Target, an Actinomycetes bacterium SAV-6107-like HEPN domain-containing protein: MSSLTAGLLVEAHGLLAYSDAATAGLWPRAAALLARQALEQGLNDFWQVRAPGVEKGTRRSQMLCLRSYADEQLAEEANHTWTALSRACHHHAYELSPTASELKRWMRSVTDVVDSLETNGGKRRSPA

Starting minibinder, 82 residues: SDDDDDDDDDDDKSTELLKEVIREFKRELAKAKRKIPRRARELKRAGGPPPPELLEALRRDRRHLRRLQRVIRRLERILAAR

Folding the sequences together gives this model.
Amino acid sequence: MSSLTAGLLVEAHGLLAYSDAATAGLWPRAAALLARQALEQGLNDFWQVRAPGVEKGTRRSQMLCLRSYADEQLAEEANHTWTALSRACHHHAYELSPTASELKRWMRSVTDVVDSLETNGGKRRSPA
Amino acid sequence: SDDDDDDDDDDDKSTELLKEVIREFKRELAKAKRKIPRRARELKRAGGPPPPELLEALRRDRRHLRRLQRVIRRLERILAAR
């Protein structure tokens, strides 16, 4: 895992331990933003090696391409995790906030996805 | 639901969310920046040896300030890269 991606996840984890009531609503959203950025960085790094140009498309198109350039299970986990983090980033006051446990679980999924992307990044799945 | 946006995360909408969160953290930073000098004056007015609890509170306030600054810098770097 790259130093940049790991640093984002460390910062996101640090925010979950924060308990200042005045900013209580901000720390979970900030943690989700950082975790989503870490996942996006991992995807961008993968695409720059395996299929340059795919990172310029929408996240949806990237997840569809990921099935071909890696595997279906990895693509499903990446899409699920990205979707969960995106919903957490756009949380409205009238919706249930994600718990610290949910955010930690999604951050673990980001770690797993990025590690798998780096493993697959050393191998070309679709010969050009 | 019918009032949900497209599930794709639009760059403009994501950028506006990020700006909103940064503004909220900057408001908290401004509060924290005022708190440090106020607490230092309280320590001076106490007169005698500084109470250990007041010193610990000042250390916590400084750590809180640094954490806010670090988070804001990280979020601003993400915004600038978009």

The site was a mostly helical surface, where the target's nonpolar Leu15, Leu26, Trp27, Ala30 and Leu33 lay alongside its polar Glu11, Arg29, Arg36, Gln37 and His90. The binder met it with two helices and an acidic N-terminal stretch. All structures and binding effects here were computed, and only experiments could confirm them. Each candidate was made from the reference, the best design up to that point, and every edit was on the binder.

## Candidate 1

Phe25 to Val changed a helix 1 residue that lay against target Leu26, Trp27 and Ala30, and Val71 to Trp changed a helix 2 contact with target Leu15 and Trp27. The candidate scored below the reference. It could not be placed reliably, perhaps because one edit left a gap beside target Trp27 while the other crowded it.

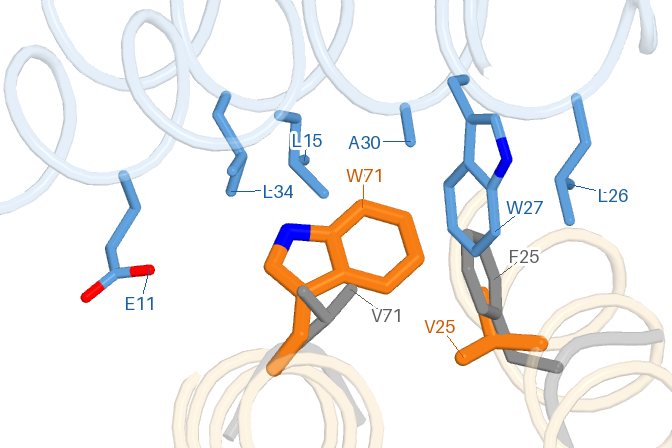
Val71 to Trp and Phe25 to Val, with old side chains gray, new ones orange, and target residues including Leu15, Leu26 and Trp27 blue. Throughout, dashed lines are the polar contacts of just the one model drawn; some don't hold up in repeat predictions, and the text doesn't count them.

## Candidate 2

Val21 to Glu, Leu68 to Ile and Arg74 to Leu replaced residues touching target Leu33, Trp27 and Glu11, respectively. The result scored about level with the reference and was not kept. In a shifted pose, Glu21 formed a salt bridge with target Arg36 and a hydrogen bond with Gln37, and Leu74 met target Leu4, Gly7 and Leu8. Losses may have offset these gains: Ile68 only grazed target Trp27, and binder Ser14 lost its hydrogen bond to target Arg36.

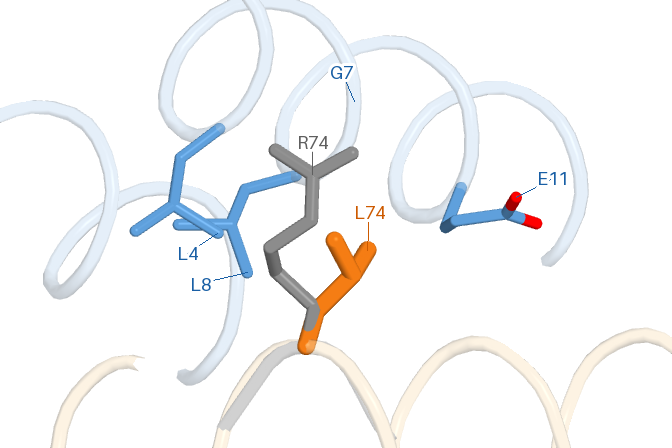
Arg74 to Leu near target Leu4, Gly7, Leu8 and Glu11, with the old binder laid onto the new pose.

## Candidate 3

Leu17 to His altered a contact with target Leu33, Cys89 and His90, and Glu28 to Leu one with target Thr23 and Leu26. The calculation disfavored the pair. No dependable binding arrangement emerged, so contacts could not show which edit mattered.

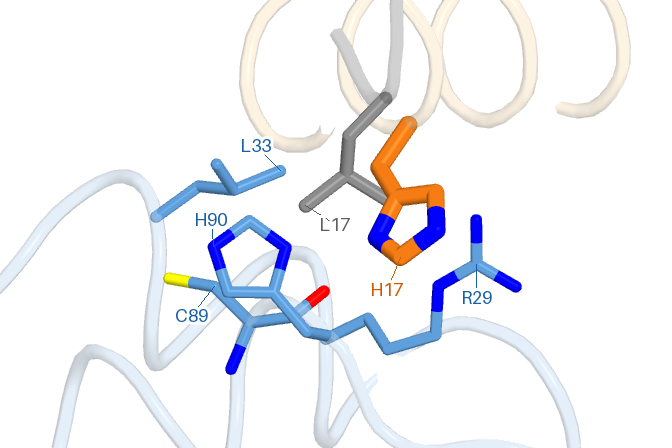
Leu17 to His beside target Arg29, Leu33, Cys89 and His90.

## Candidate 4

Leu18 to Tyr and Val21 to Leu enlarged two helix 1 residues at target Leu33, which the first had brushed and the second rested against. The candidate scored far above the reference and replaced it. Binder Tyr18 packed against target Leu33 and hydrogen-bonded to Gln37, while Leu21 spanned target Arg29 and Leu33. Their longer reach probably filled the interface better, though neither edit was tested alone.

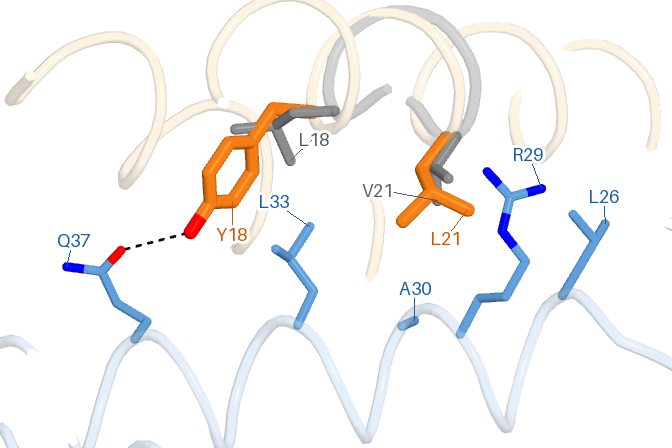
Val21 to Leu and Leu18 to Tyr among target Arg29, Ala30, Leu33 and Gln37.

## Candidate 5

Ser14 to Val replaced a hydrogen-bond partner of target Arg36, and Phe25 to Ser replaced the ring on target Leu26, Trp27 and Ala30. Together they were predicted to destabilize the complex greatly. Both new side chains made only glancing contact, suggesting a cost from lost polar bonding, lost nonpolar burial or both.

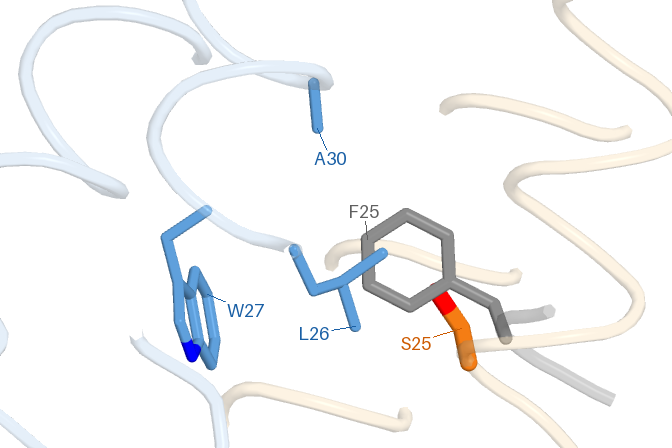
Phe25 to Ser opposite target Leu26, Trp27 and Ala30.

## Candidate 6

Tyr18 to Trp changed the binder's contact with target Leu33 and Gln37, and Phe25 to Asp its contact with target Leu26, Trp27 and Ala30. The calculation strongly disfavored this candidate, and its placement was uncertain. A carboxylate on a nonpolar patch was probably costly, and tryptophan may not have reproduced tyrosine's hydrogen bond.

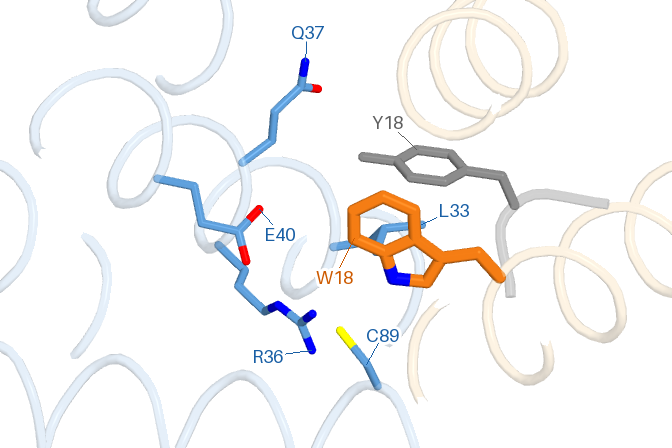
Binder Tyr18 to Trp near target Leu33, Arg36 and Gln37.

## Candidate 7

Leu21 to Met and Ile78 to Val varied residues lying on target Arg29 and Leu33, and on target Gln37, respectively. Predicted stability was essentially unchanged, and the reference stayed. Both kept those partners and Met21 added target Ala30, while binder Glu20 lost a salt bridge to target Arg29. The two positions seemed to tolerate similar nonpolar side chains.

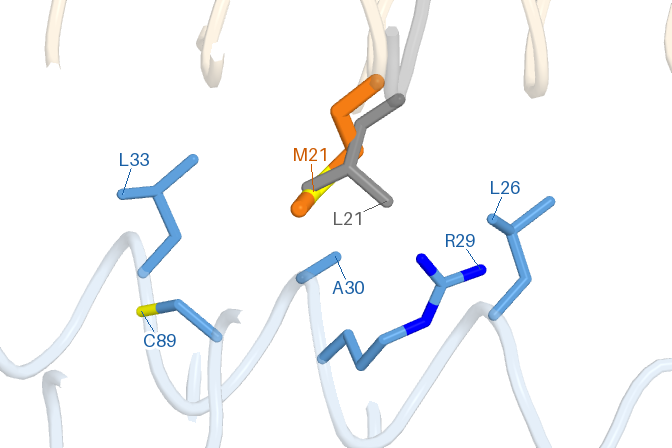
Leu21 to Met beside target Arg29, Ala30 and Leu33.

## Candidate 8

Asp6 to Glu and Lys13 to Arg changed residues without a steady target partner, while Glu24 to Asp shortened one touching target Leu26. The set scored below the reference. Asp24 retained its contact, Arg13 skimmed target His90, and binder Arg82 came close to the like-charged target Arg36. That repulsion may have contributed, but the contacts gave no clear explanation.

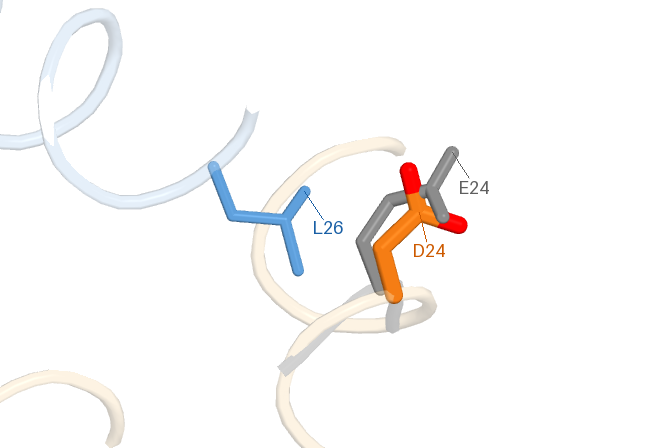
Glu24 to Asp next to target Leu26.

## Candidate 9

Tyr18 to Leu and Leu21 to Asp altered the binder pair covering target Arg29, Leu33 and Gln37. Arg74 to Asn replaced a residue that touched target Leu8 and Leu34 and formed a salt bridge with Glu11. A large destabilization was predicted, with no reliable pose. Shrinking three interface residues, and charging one of them, likely removed too much packing.

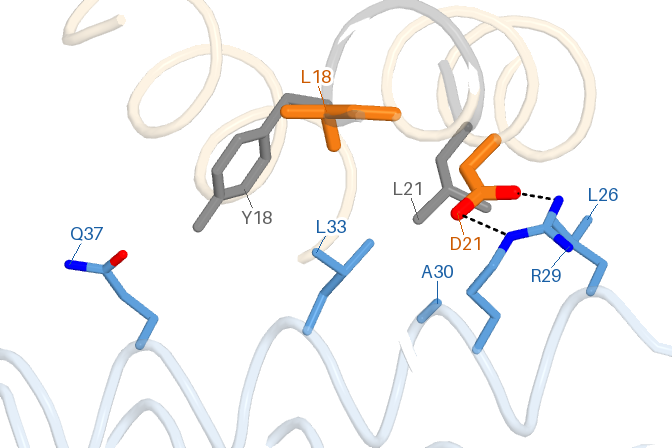
Leu21 to Asp and Tyr18 to Leu near target Arg29, Ala30, Leu33 and Gln37.

## Candidate 10

Asp6 to Tyr changed a loop residue with no lasting contact, and Glu28 to Lys reversed a charge beside target Thr23. The pair was disfavored by the calculation. Tyr6 grazed target Thr58, and Lys28 reached target Leu26 and hydrogen-bonded to the Ala22 backbone, while binder Arg74 left target Leu34. These mixed changes did not explain the outcome.

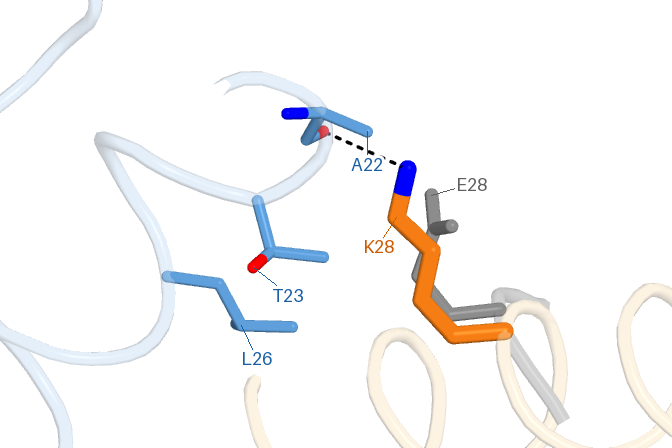
Glu28 to Lys with target Ala22, Thr23 and Leu26.

## Candidate 11

Glu24 to Phe, Phe25 to Val and Val71 to Arg changed residues that together covered target Leu15, Leu26, Trp27 and Ala30. This candidate scored far below the reference. The binder shifted: Phe24 lay on target Thr23 and Leu26, Arg71 paired with target Glu11, and Val25 had no steady partner. The new contacts apparently could not replace the nonpolar packing around target Trp27.

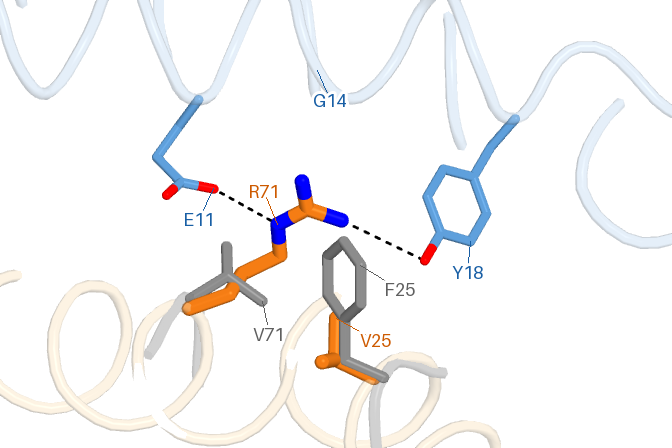
Val71 to Arg and Phe25 to Val with target Glu11, Gly14 and Tyr18, the old binder overlaid on the new pose.

## Candidate 12

Arg67 to His replaced a contact with target Tyr18, and Arg74 to Leu one with target Leu8, Glu11 and Leu34. The edits were predicted to destabilize the complex. His67 added target Leu15 and Trp27, but binder Val71 lost that tryptophan. Leu74 kept its neighbors without the salt bridge to target Glu11. Either loss could have outweighed the added packing.

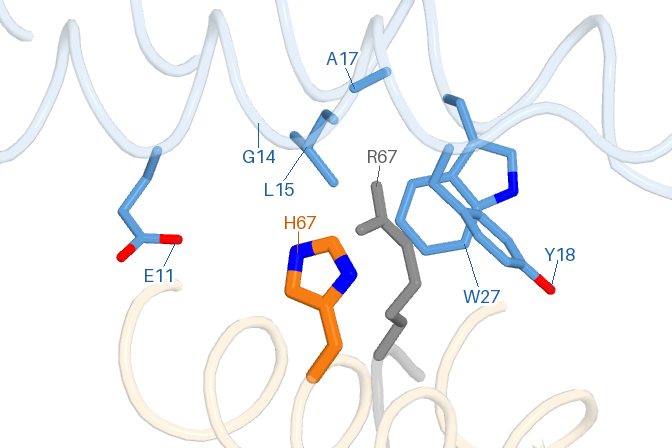
Arg67 to His among target Leu15, Tyr18 and Trp27.

## Candidate 13

Asp2 to Ala and Lys13 to Arg changed residues lacking steady contacts, and Leu17 to Asp put a charge where leucine had met target Leu33, Cys89 and His90. The calculation favored the candidate, which became the reference. Asp17 formed a salt bridge with target Arg36 and a hydrogen bond with His90, Arg13 leaned on that histidine, and Ala2 stayed free. Binder Arg82 also engaged target Gln37 and Glu40. Charge pairing at Asp17 was a plausible cause, although it was not isolated.

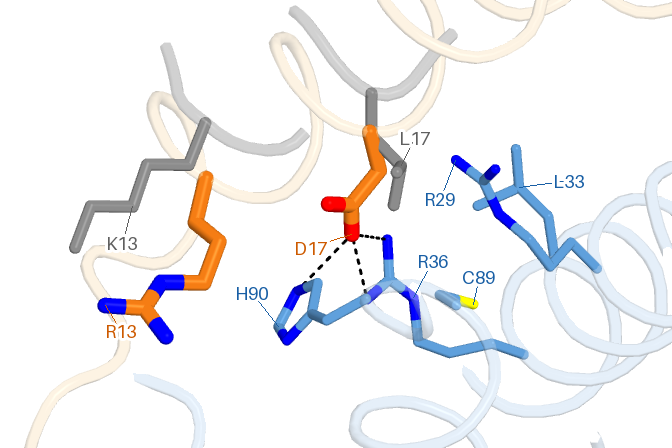
Leu17 to Asp and Lys13 to Arg near target Leu33, Arg36 and His90.

## Candidate 14

Asp5 to Ser changed a free loop residue, Glu20 to Lys one that brushed target Arg29 and His92, and Leu21 to Arg one resting on target Arg29 and Ala30. The combination scored below the reference. Arg21 hydrogen-bonded to the target Cys89 backbone but sat near target Arg29, which lost its salt bridge with binder Glu24. Extra positive charge probably suited this area poorly.

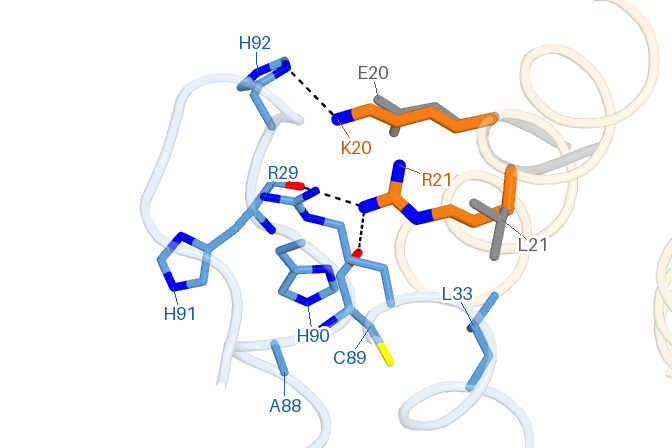
Leu21 to Arg and Glu20 to Lys with target Arg29, Leu33, Cys89 and His91.

## Candidate 15

Asp9 to Thr changed a residue with no steady contact in the reference, and Asp10 to Ser one that touched target Thr58 and hydrogen-bonded to the Arg59 backbone. The calculation showed no real preference, so neither was kept. Neither new residue held a contact, while binder His64 gained a hydrogen bond to target Asp20. The Asp10 contacts may have been minor or compensated.

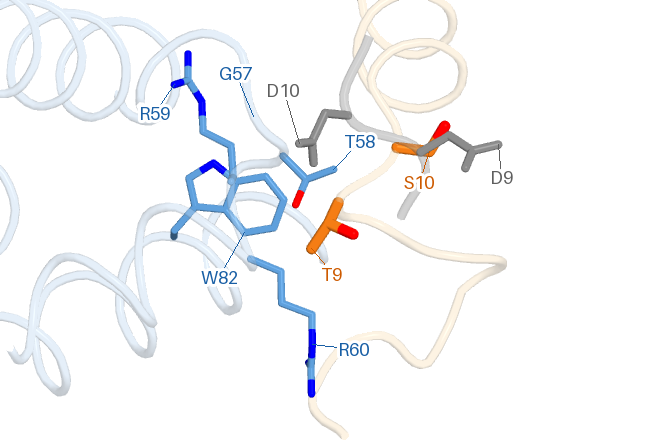
Asp10 to Ser and Asp9 to Thr near target Thr58, Arg59 and Trp82.

## Candidate 16

Glu16 to Arg reversed a charge with no regular target partner, and Ile78 to Leu reshaped a contact with target Gln37. The candidate scored about the same as the reference, which was retained. Arg16 remained free, and Leu78 added target Leu8, apparently too small a gain to matter.

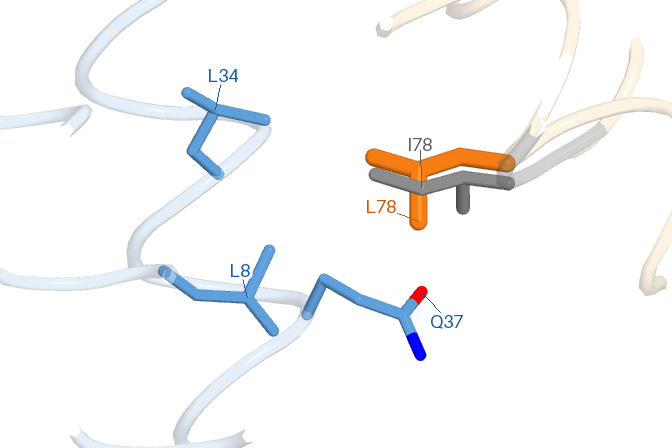
Ile78 to Leu beside target Leu8, Leu34 and Gln37.

## Candidate 17

Ser14 to Asn replaced a hydrogen-bond partner of target Arg36, and Arg67 to Asn a residue lying on target Tyr18. The calculation disfavored the pair. Both contacts survived, but binder Arg82 lost its hydrogen bond to target Gln37, an indirect change that offered at most a partial explanation.

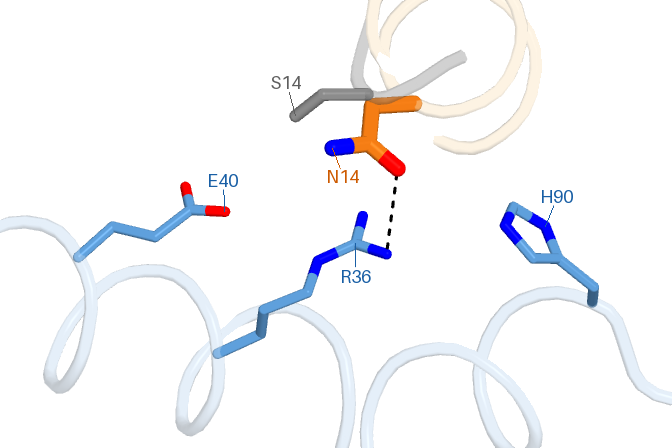
Ser14 to Asn with target Arg36, Glu40 and His90.

## Final design

Candidate 13 was the best design and scored far above the start. It carried Leu18 to Tyr and Val21 to Leu from candidate 4, plus Asp2 to Ala, Lys13 to Arg and Leu17 to Asp.

Final sequence: SADDDDDDDDDDRSTEDYKELIREFKRELAKAKRKIPRRARELKRAGGPPPPELLEALRRDRRHLRRLQRVIRRLERILAAR

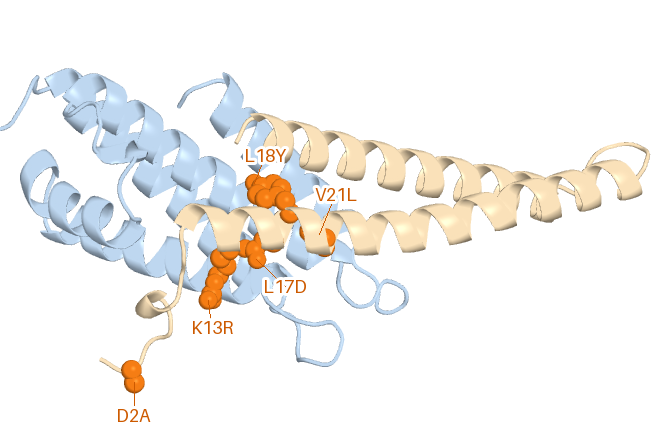
The final complex, with the target pale blue, the binder pale orange and side chains differing from the start as orange spheres.

## What the predictions favored

The predictions favored a nonpolar center, with binder Phe25, Leu68 and Val71 around target Trp27. Beside it, they favored Tyr at binder position 18, reaching target Leu33 and Gln37, together with Leu or Met at 21. At the polar edge, the best design set Ser14 and Asp17 against target Arg36, Arg13 against target His90, and Glu24, Arg74 and Arg82 opposite target Arg29, Glu11 and Glu40, respectively. Binder position 78 accepted Ile, Val or Leu, and positions 9, 10 and 16 tolerated the edits tried.

The calculations argued most consistently against replacing binder Phe25 with a smaller residue. They also disfavored candidates with Trp or Arg at binder position 71, or with positive charges at 20 and 21 near target Arg29. An acid at 21 brought no predicted gain: the Glu candidate tied with its reference, and the Asp candidate scored far below its own. Because edits always came in groups, these preferences for single positions remained inferences.